# Fitting antibody loops to a polar, proline-dotted site on an Lrp/AsnC regulator

How do you grip a surface that mixes charges, small polar side chains and exposed proline rings? Polar groups need partners to replace the water they lose, while prolines offer only small nonpolar patches and no backbone NH. That is the problem at this site on an Lrp/AsnC family transcriptional regulator from Enterococcus raffinosus. Nothing here is measured: every structure and outcome is a computed prediction.

The target sequence, possibly a single domain: MDETDKKILNLLKENARIPYSEIAQKVSLSPPAVKERITKMENTGIIDKYTIHINHKKLGKSIIAFIMFETINCKAF

The starting antibody Fv: VH: QVQLKQSGPGLVQPSQSLSITCTVSGFSLTSVNVHWVRQSPGKGLEWLGVIWTTGNTAYNTPFTSRLSINKDNSKSQVFFKMNSLQSNDTAIYYCARTGSPDDDYILYWGQGTLVTVSA VL: DILLTQSPVILSVSPGERVSFSCRASQSADKYLHWYQQRTNGSPRLLIKYASELQSGIPSRFSGSGSGTDFTLSINSVESEDIADYYCQQSHSSPQTFGAGTKLELK

Structure prediction before any mutation:
């Protein structure tokens, strides 16, 4: 784990969908070299998993409508 | 079908600004990077800059003070603006995209926009 | 910046002949060197990526080789539709740069 790998991790923490070509520009590597480093971190478990943050208020409006429908038709509630 | 269709300009007077709109179809601007390249008799093919899926940009050093690239993902449009044109800016200007955001070769090119800066 | 020097400036060949285009880089471009064809009044068209990978839809008579500083594009049997300008491009270092081109013409 060198300083370049730490920079790559910080960029992925801010946006896991950042293109490898943009990472490459920022860390002064080629896109394939960036891919190789990321793949190593995934394979060794330094990058454990990718996940998301959910806006529960927007989902909550959909869930509230869905829950009311499910409650009307569902035994368990 | 992938298409990059460029607006047509033509004659620009010295010191004026150039604006080109690249309208894309067959793909989403949220899934690709768009590069700009120009071709002139004096300097041949010259990379000008890129706008990534994120909306961030990078420009070739000689152009950083006068080049601006923006996009509107919902309209499928990329906007190229360059200020303070001189006669040596006479060229064909291309918008172009890679095969994927992670690639660094150019796969699809627009038809080009001929820009002539009057002497 | 990596300077790409293409030679010769003009290639004159007969149909069916084998032809080679040279691209030399001022410093290593590793394998990040790509080849384009541009016909008169047309936009560039990708032929070869990463020095030797043939792009989908490009005829197999085209091939590429090299790494580091010396790269070659070859057409093993020239056809009349191959009349065009040919450019190399490196993407190893920013800014990306292009060679000045080689014109292929028929005798």

H: and L: mark the binder's heavy and light chains, and unprefixed residues belong to the target. Numbering runs sequentially along each chain. Each variant is compared with the parent sequence, meaning the best design so far. The starting Fv has no reliably modelled position on the target.

## The CDR-H2 and CDR-H3 loops

The H:W52L/H:P101Y variant probably binds the target worse than the start. It trades a broad aromatic ring in CDR-H2 for leucine, and a rigid proline in CDR-H3 for tyrosine. Neither design docks convincingly, so there are no contacts to explain the drop.

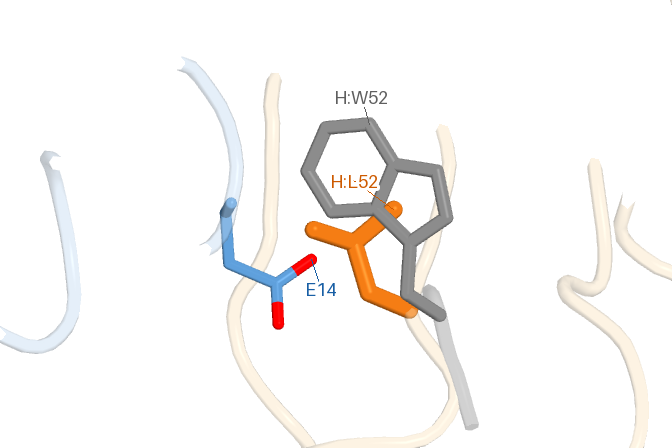
H:W52L near target E14, with the old binder laid onto the new pose; the old side chain is gray, the new one orange and target residues blue. The close-ups each come from a single predicted structure, whose polar contacts are dashed; the discussion ignores those that don't recur across predictions.

Following H:D102W/H:D104F, the complex shows impaired predicted binding. Two CDR-H3 carboxylates become large aromatics, adding hydrophobic surface at the expense of hydrogen-bond acceptors. The binding mode stays unresolved, so the cause is uncertain.

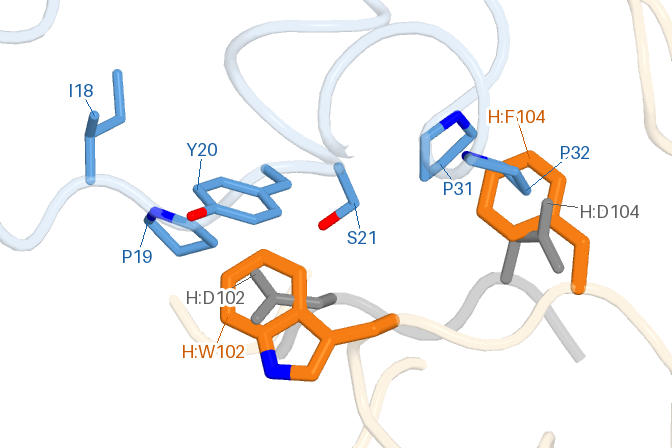
H:D102W/H:D104F with target I18 to S21, P31 and P32.

In simulations, H:W52F/H:T53R/H:D102E is predicted to bind less favorably than the parent sequence. It shrinks the CDR-H2 ring, puts a long cation next to it and lengthens a CDR-H3 acid. Again there is no trustworthy placement to interpret, and the starting sequence remains the parent.

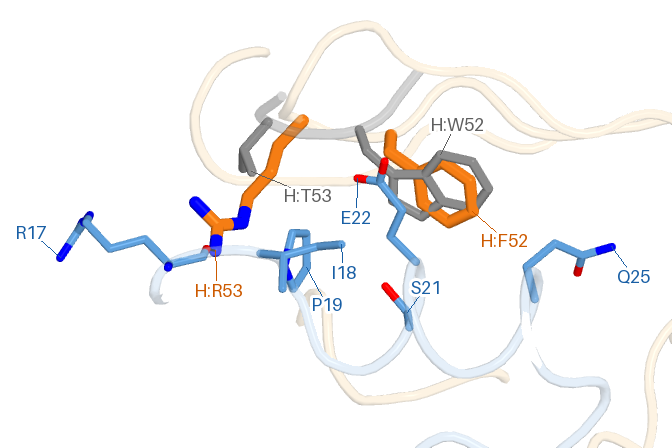
H:W52F/H:T53R with target R17, P19, S21, E22 and Q25.

## Where the heavy and light chains meet the target

The H:P101K/L:S91F variant probably binds far better. A defined complex appears, with H:K101 lying against R17 and P19, and L:F91 in CDR-L3 just grazing S21 and P31. Lysine beside arginine is no charge match, so any benefit plausibly comes from its hydrocarbon stem or from freeing the loop of proline's constraint. The swaps arrive together and neither can take sole credit. Both go into the parent sequence.

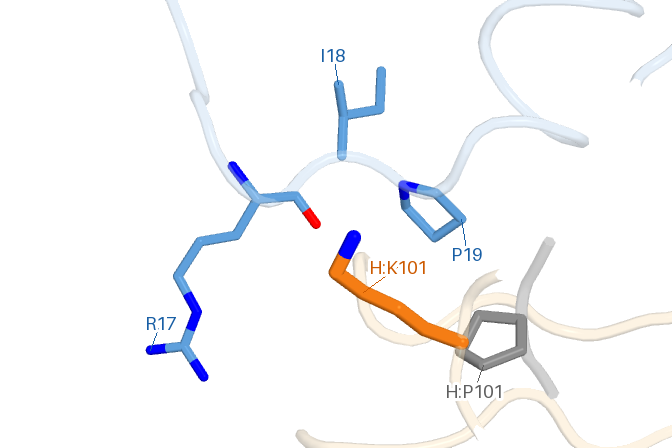
H:P101K with target R17, I18 and P19.

Following H:N33L/L:Y32L/L:F91W, predicted binding is severely impaired. The Fv adopts a different pose. L:W91 rests on L29 and S30 and hydrogen-bonds to S30 through its backbone, while L:L32 reaches A33 as well as the P32 that tyrosine touched. In CDR-H1, position 33 loses its light contact with P19 and S21. The bigger tryptophan may force the rearrangement, but whatever the cause, extra local contacts need not make a better complex.

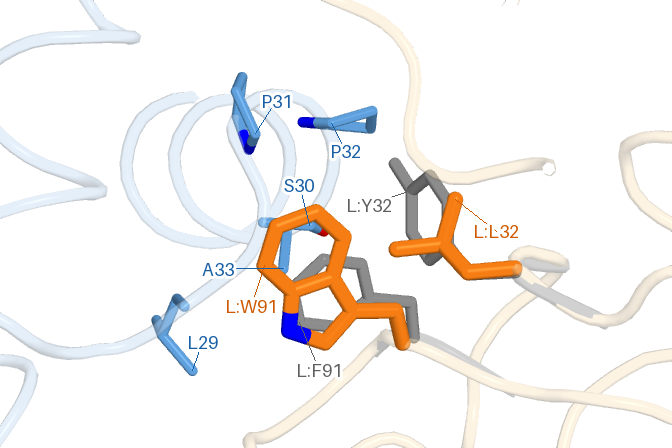
L:F91W/L:Y32L with target L29 to A33, the old binder laid onto the new pose.

In simulations, H:T53S/H:N56H/H:D102Y is predicted to bind much less favorably than the parent. H:S53 still skims R17 and P19, and H:H56 keeps the hydrogen bond to E22. H:Y102, however, only leans on Y20, where aspartate also hydrogen-bonded to the backbone. H:K101 also ends up close to the like charge of R17. I suspect the lost bond and that repulsion, which a new H:D104 contact with P31 does not appear to offset.

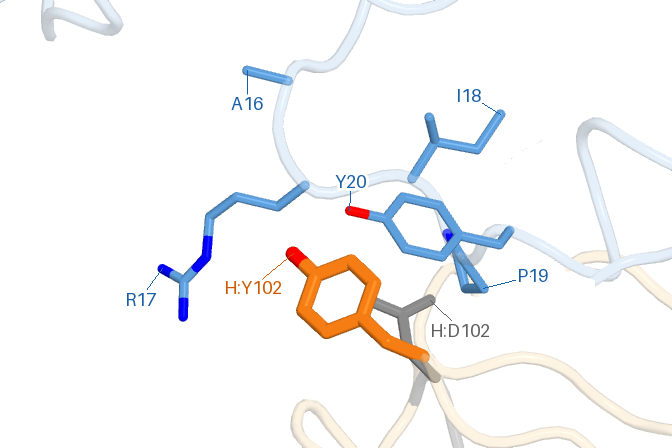
H:D102Y with target A16 to Y20.

The H:N33H/H:N56S/H:G99E variant probably binds far worse. The model can no longer place the Fv reliably. In the parent, H:N56 hydrogen-bonds to E22, H:N33 brushes P19 and S21, and H:G99 has no consistent partner. Serine may be too short to reach E22, but either of the other swaps could also contribute.

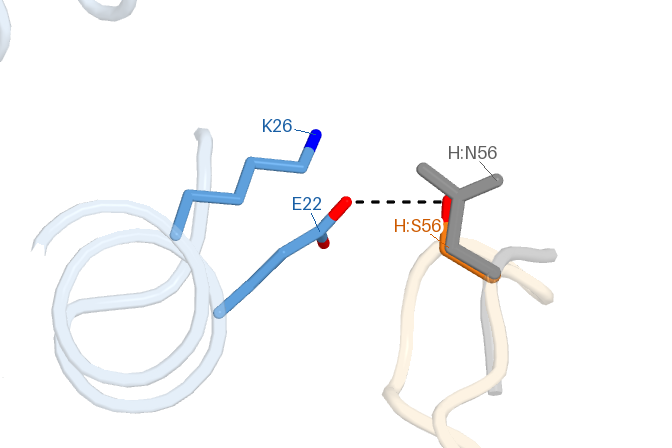
H:N56S with target E22 and K26.

Following L:Y32D, the complex shows improved predicted binding. The CDR-L1 tyrosine sat against P32, whereas aspartate hardly reaches it. Elsewhere, H:D104 gains contact with P31 and L:H92 with S30. Perhaps removing the bulky ring lets neighboring loops settle onto this stretch of the target. As a lone swap it earns the credit, and it joins the parent sequence.

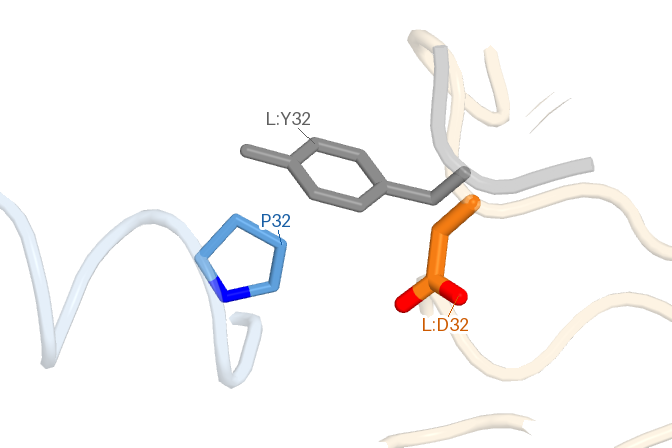
L:Y32D with target P32.

## Around E22 and Y20

In simulations, H:T54S/H:D104I is predicted to bind less favorably than the parent. H:S54 keeps threonine's hydrogen bond to E22 but loses the accompanying packing, as you might expect without the methyl group. H:I104 touches P31 just as aspartate did, so the greasier side chain finds no new partner. H:T53 gains contact with P19, while L:H92 loses S30. The losses plausibly outweigh the gain.

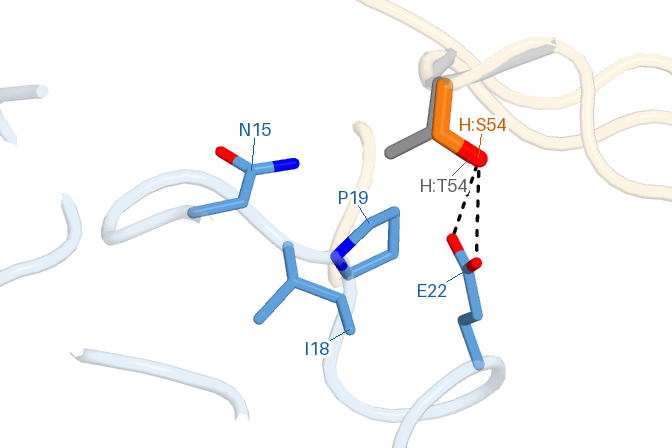
H:T54S with target N15, I18, P19 and E22.

The H:N56R/H:D102L variant probably binds much worse. Arginine opposite E22 looks attractive on paper, yet no dependable complex emerges. Both swaps replace hydrogen-bonding residues: arginine may be too long for asparagine's place beside E22, and leucine's side chain cannot bond to the Y20 backbone at all.

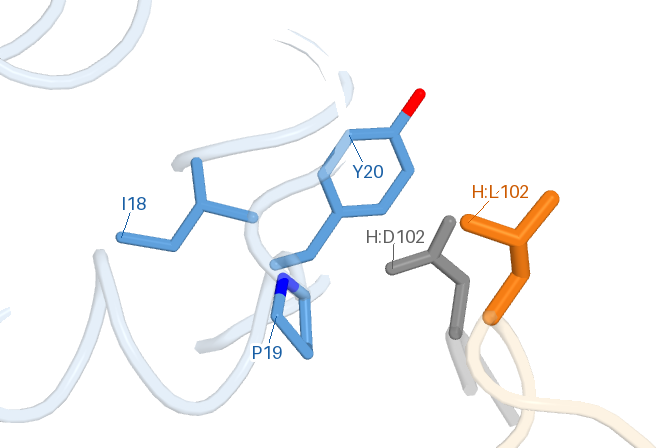
H:D102L with target I18, P19 and Y20, the variant laid onto the earlier pose.

## CDR-L3 and the S28 to S30 loop

Following H:N33S/H:G99E/L:H92I, modelled binding improves. The pose shifts, and L:I92 lies along S28, L29 and S30, where histidine met only S30. H:K101 leaves R17 and gains a hydrogen bond from its own backbone to S21. L:D32 picks up S30 and L:Y50 picks up P32, while L:F91 moves off S21.

Isoleucine's branched hydrocarbon may fit this loop better, but H:S33, which only grazes S21, and H:E99, which has no lasting target contact, could help indirectly. H:G99E was also part of an earlier losing variant, so it is evidently tolerated in the right company. All three swaps are carried forward.

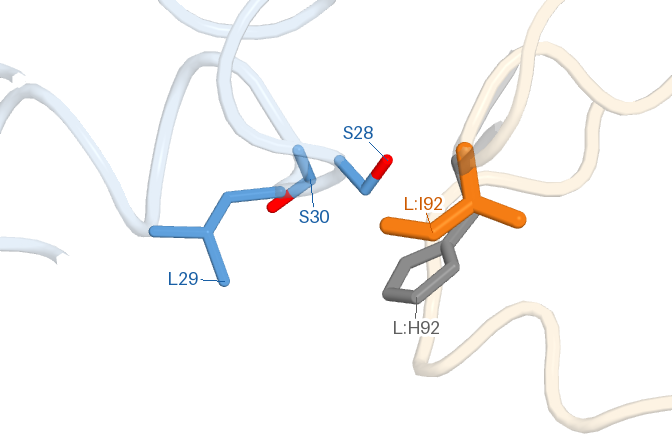
L:H92I with target S28, L29 and S30, the old binder laid onto the new pose.

In simulations, L:D30A/L:F91P is expected to bind about as favorably as the parent. Alanine gives up a marginal touch on S30, and proline gives up the phenyl ring's contact with Q25. L:Q96 gains a hydrogen bond to Q25, which may compensate. Neither original side chain seems essential in this pose, but the parent stays as it is.

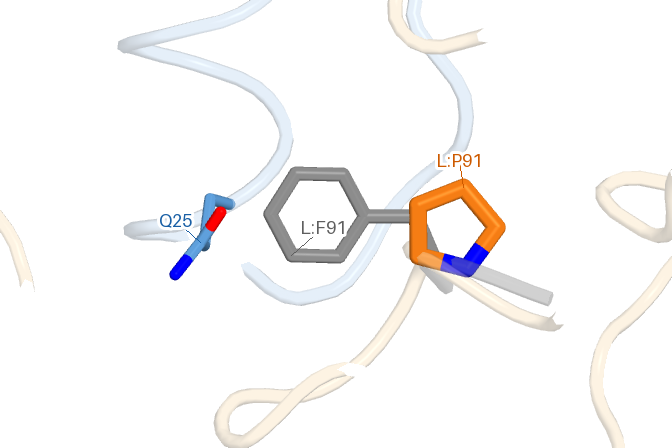
L:F91P with target Q25.

## CDR-H3, CDR-L2 and the target's prolines

The H:K101Y variant probably binds far worse. Lysine lay against P19 with its backbone bonded to S21, and with tyrosine the Fv has no credible docking position. This single swap shows how sensitive the position is. A stiff, wide ring may not fit where a slim, flexible chain does.

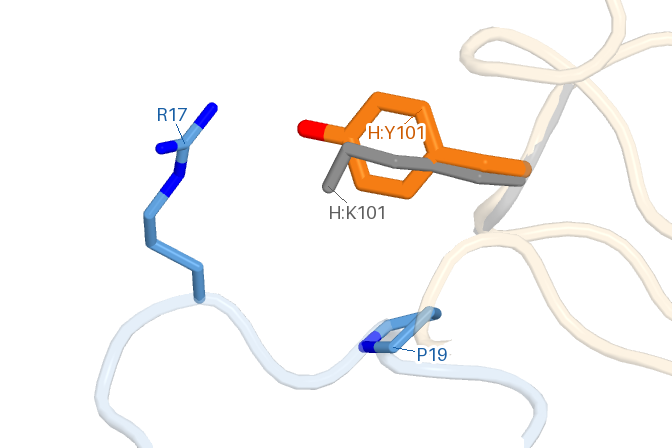
H:K101Y with target R17 and P19.

Following H:D103T/H:D104K/L:F91R, predicted binding falls sharply, and the complex loses its defined geometry. In the parent, H:D103 skims S21 and P31, H:D104 rests on P31 and L:F91 on Q25. Removing two acids and adding two bases is a large charge shift, which may disturb the loops or be costly to bury. No one swap can be blamed.

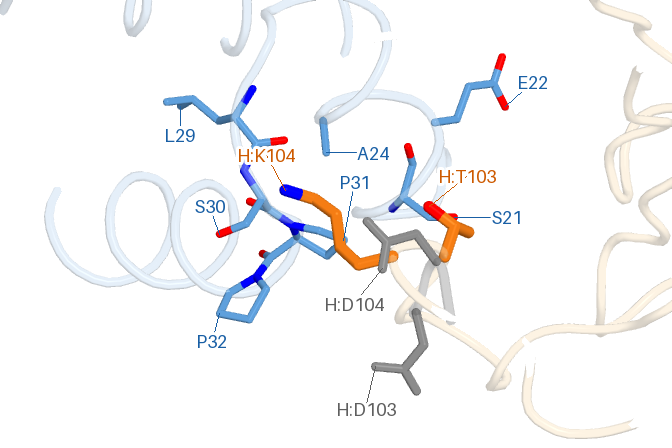
H:D103T/H:D104K with target S21, E22, A24 and L29 to P32, the variant laid onto the earlier pose.

In simulations, L:Y50I is predicted to bind less favorably than the parent. The CDR-L2 tyrosine sits against P32, which isoleucine only just reaches. Aromatic faces pair well with proline rings, and losing that contact is the likely cost. Compare L:Y32D, where giving up a tyrosine on the same proline helped: where the ring comes from seems to matter.

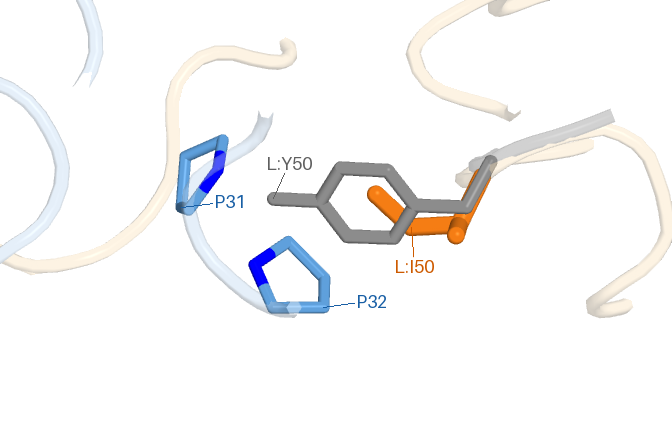
L:Y50I with target P31 and P32.

The H:K101D/H:D104T variant probably binds much worse. H:D101 still touches P19, but the backbone bond to S21 is gone, and H:T104 reaches P32 as well as P31. H:D102 loses its bond to the Y20 backbone, L:D32 loses S30 and L:Y50 loses P32. An acid near R17 might seem sensible, but adding one to an already acidic loop may distort it, with effects reaching the light chain.

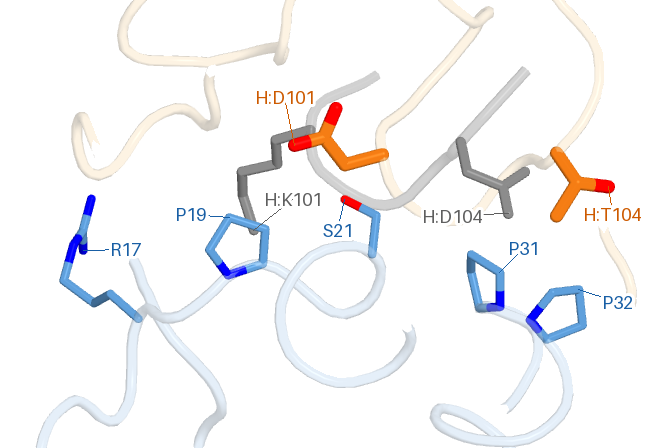
H:K101D/H:D104T with target R17, P19, S21, P31 and P32.

## What this target wants from a binder

The best design overall carries H:N33S/H:G99E/H:P101K and L:Y32D/L:S91F/L:H92I. Its interface is confidently modelled, and its predicted binding is far better than that of the start.

The final sequence: VH: QVQLKQSGPGLVQPSQSLSITCTVSGFSLTSVSVHWVRQSPGKGLEWLGVIWTTGNTAYNTPFTSRLSINKDNSKSQVFFKMNSLQSNDTAIYYCARTESKDDDYILYWGQGTLVTVSA VL: DILLTQSPVILSVSPGERVSFSCRASQSADKDLHWYQQRTNGSPRLLIKYASELQSGIPSRFSGSGSGTDFTLSINSVESEDIADYYCQQFISSPQTFGAGTKLELK

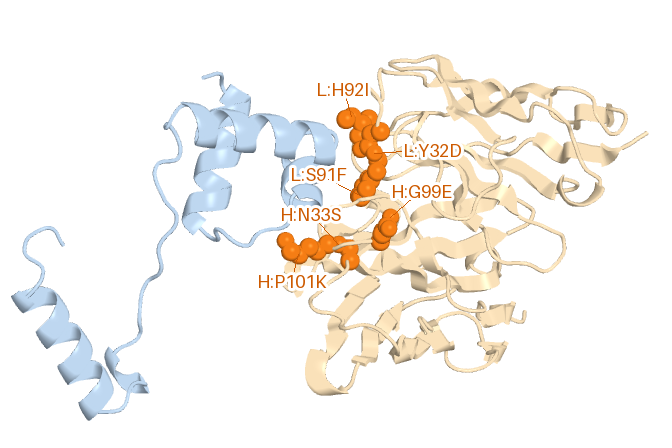
The whole final complex, with the target pale blue, the binder pale orange and side chains that differ from the start as orange spheres.

On the heavy chain, the predictions favor a broad aromatic at H:W52, spanning P19, S21, E22 and Q25, with compact polar residues at H:T54 and H:N56 hydrogen-bonding to E22. In CDR-H3 they favor slim, flexible H:K101 against P19 with its backbone bonded to S21, a short acceptor at H:D102 for the Y20 backbone, and H:D104 against P31. Apart from lysine over tyrosine at H:101, these preferences rest on combined swaps.

On the light chain, they favor small L:D32 by S30, aromatic L:Y50 on P32 and branched, nonpolar L:I92 along S28 to S30. L:S94 hydrogen-bonds to Q25, though it is never varied. L:F91 also meets Q25 but looks more negotiable.

The models argue against tyrosine at H:101 and, less directly, against hydrophobic replacements for H:D102, tryptophan at L:91 and large charge changes in CDR-H3. Be wary of adding bulk or an opposite charge just because a target residue is nearby, since a swap that looks good locally can cost contacts across the interface.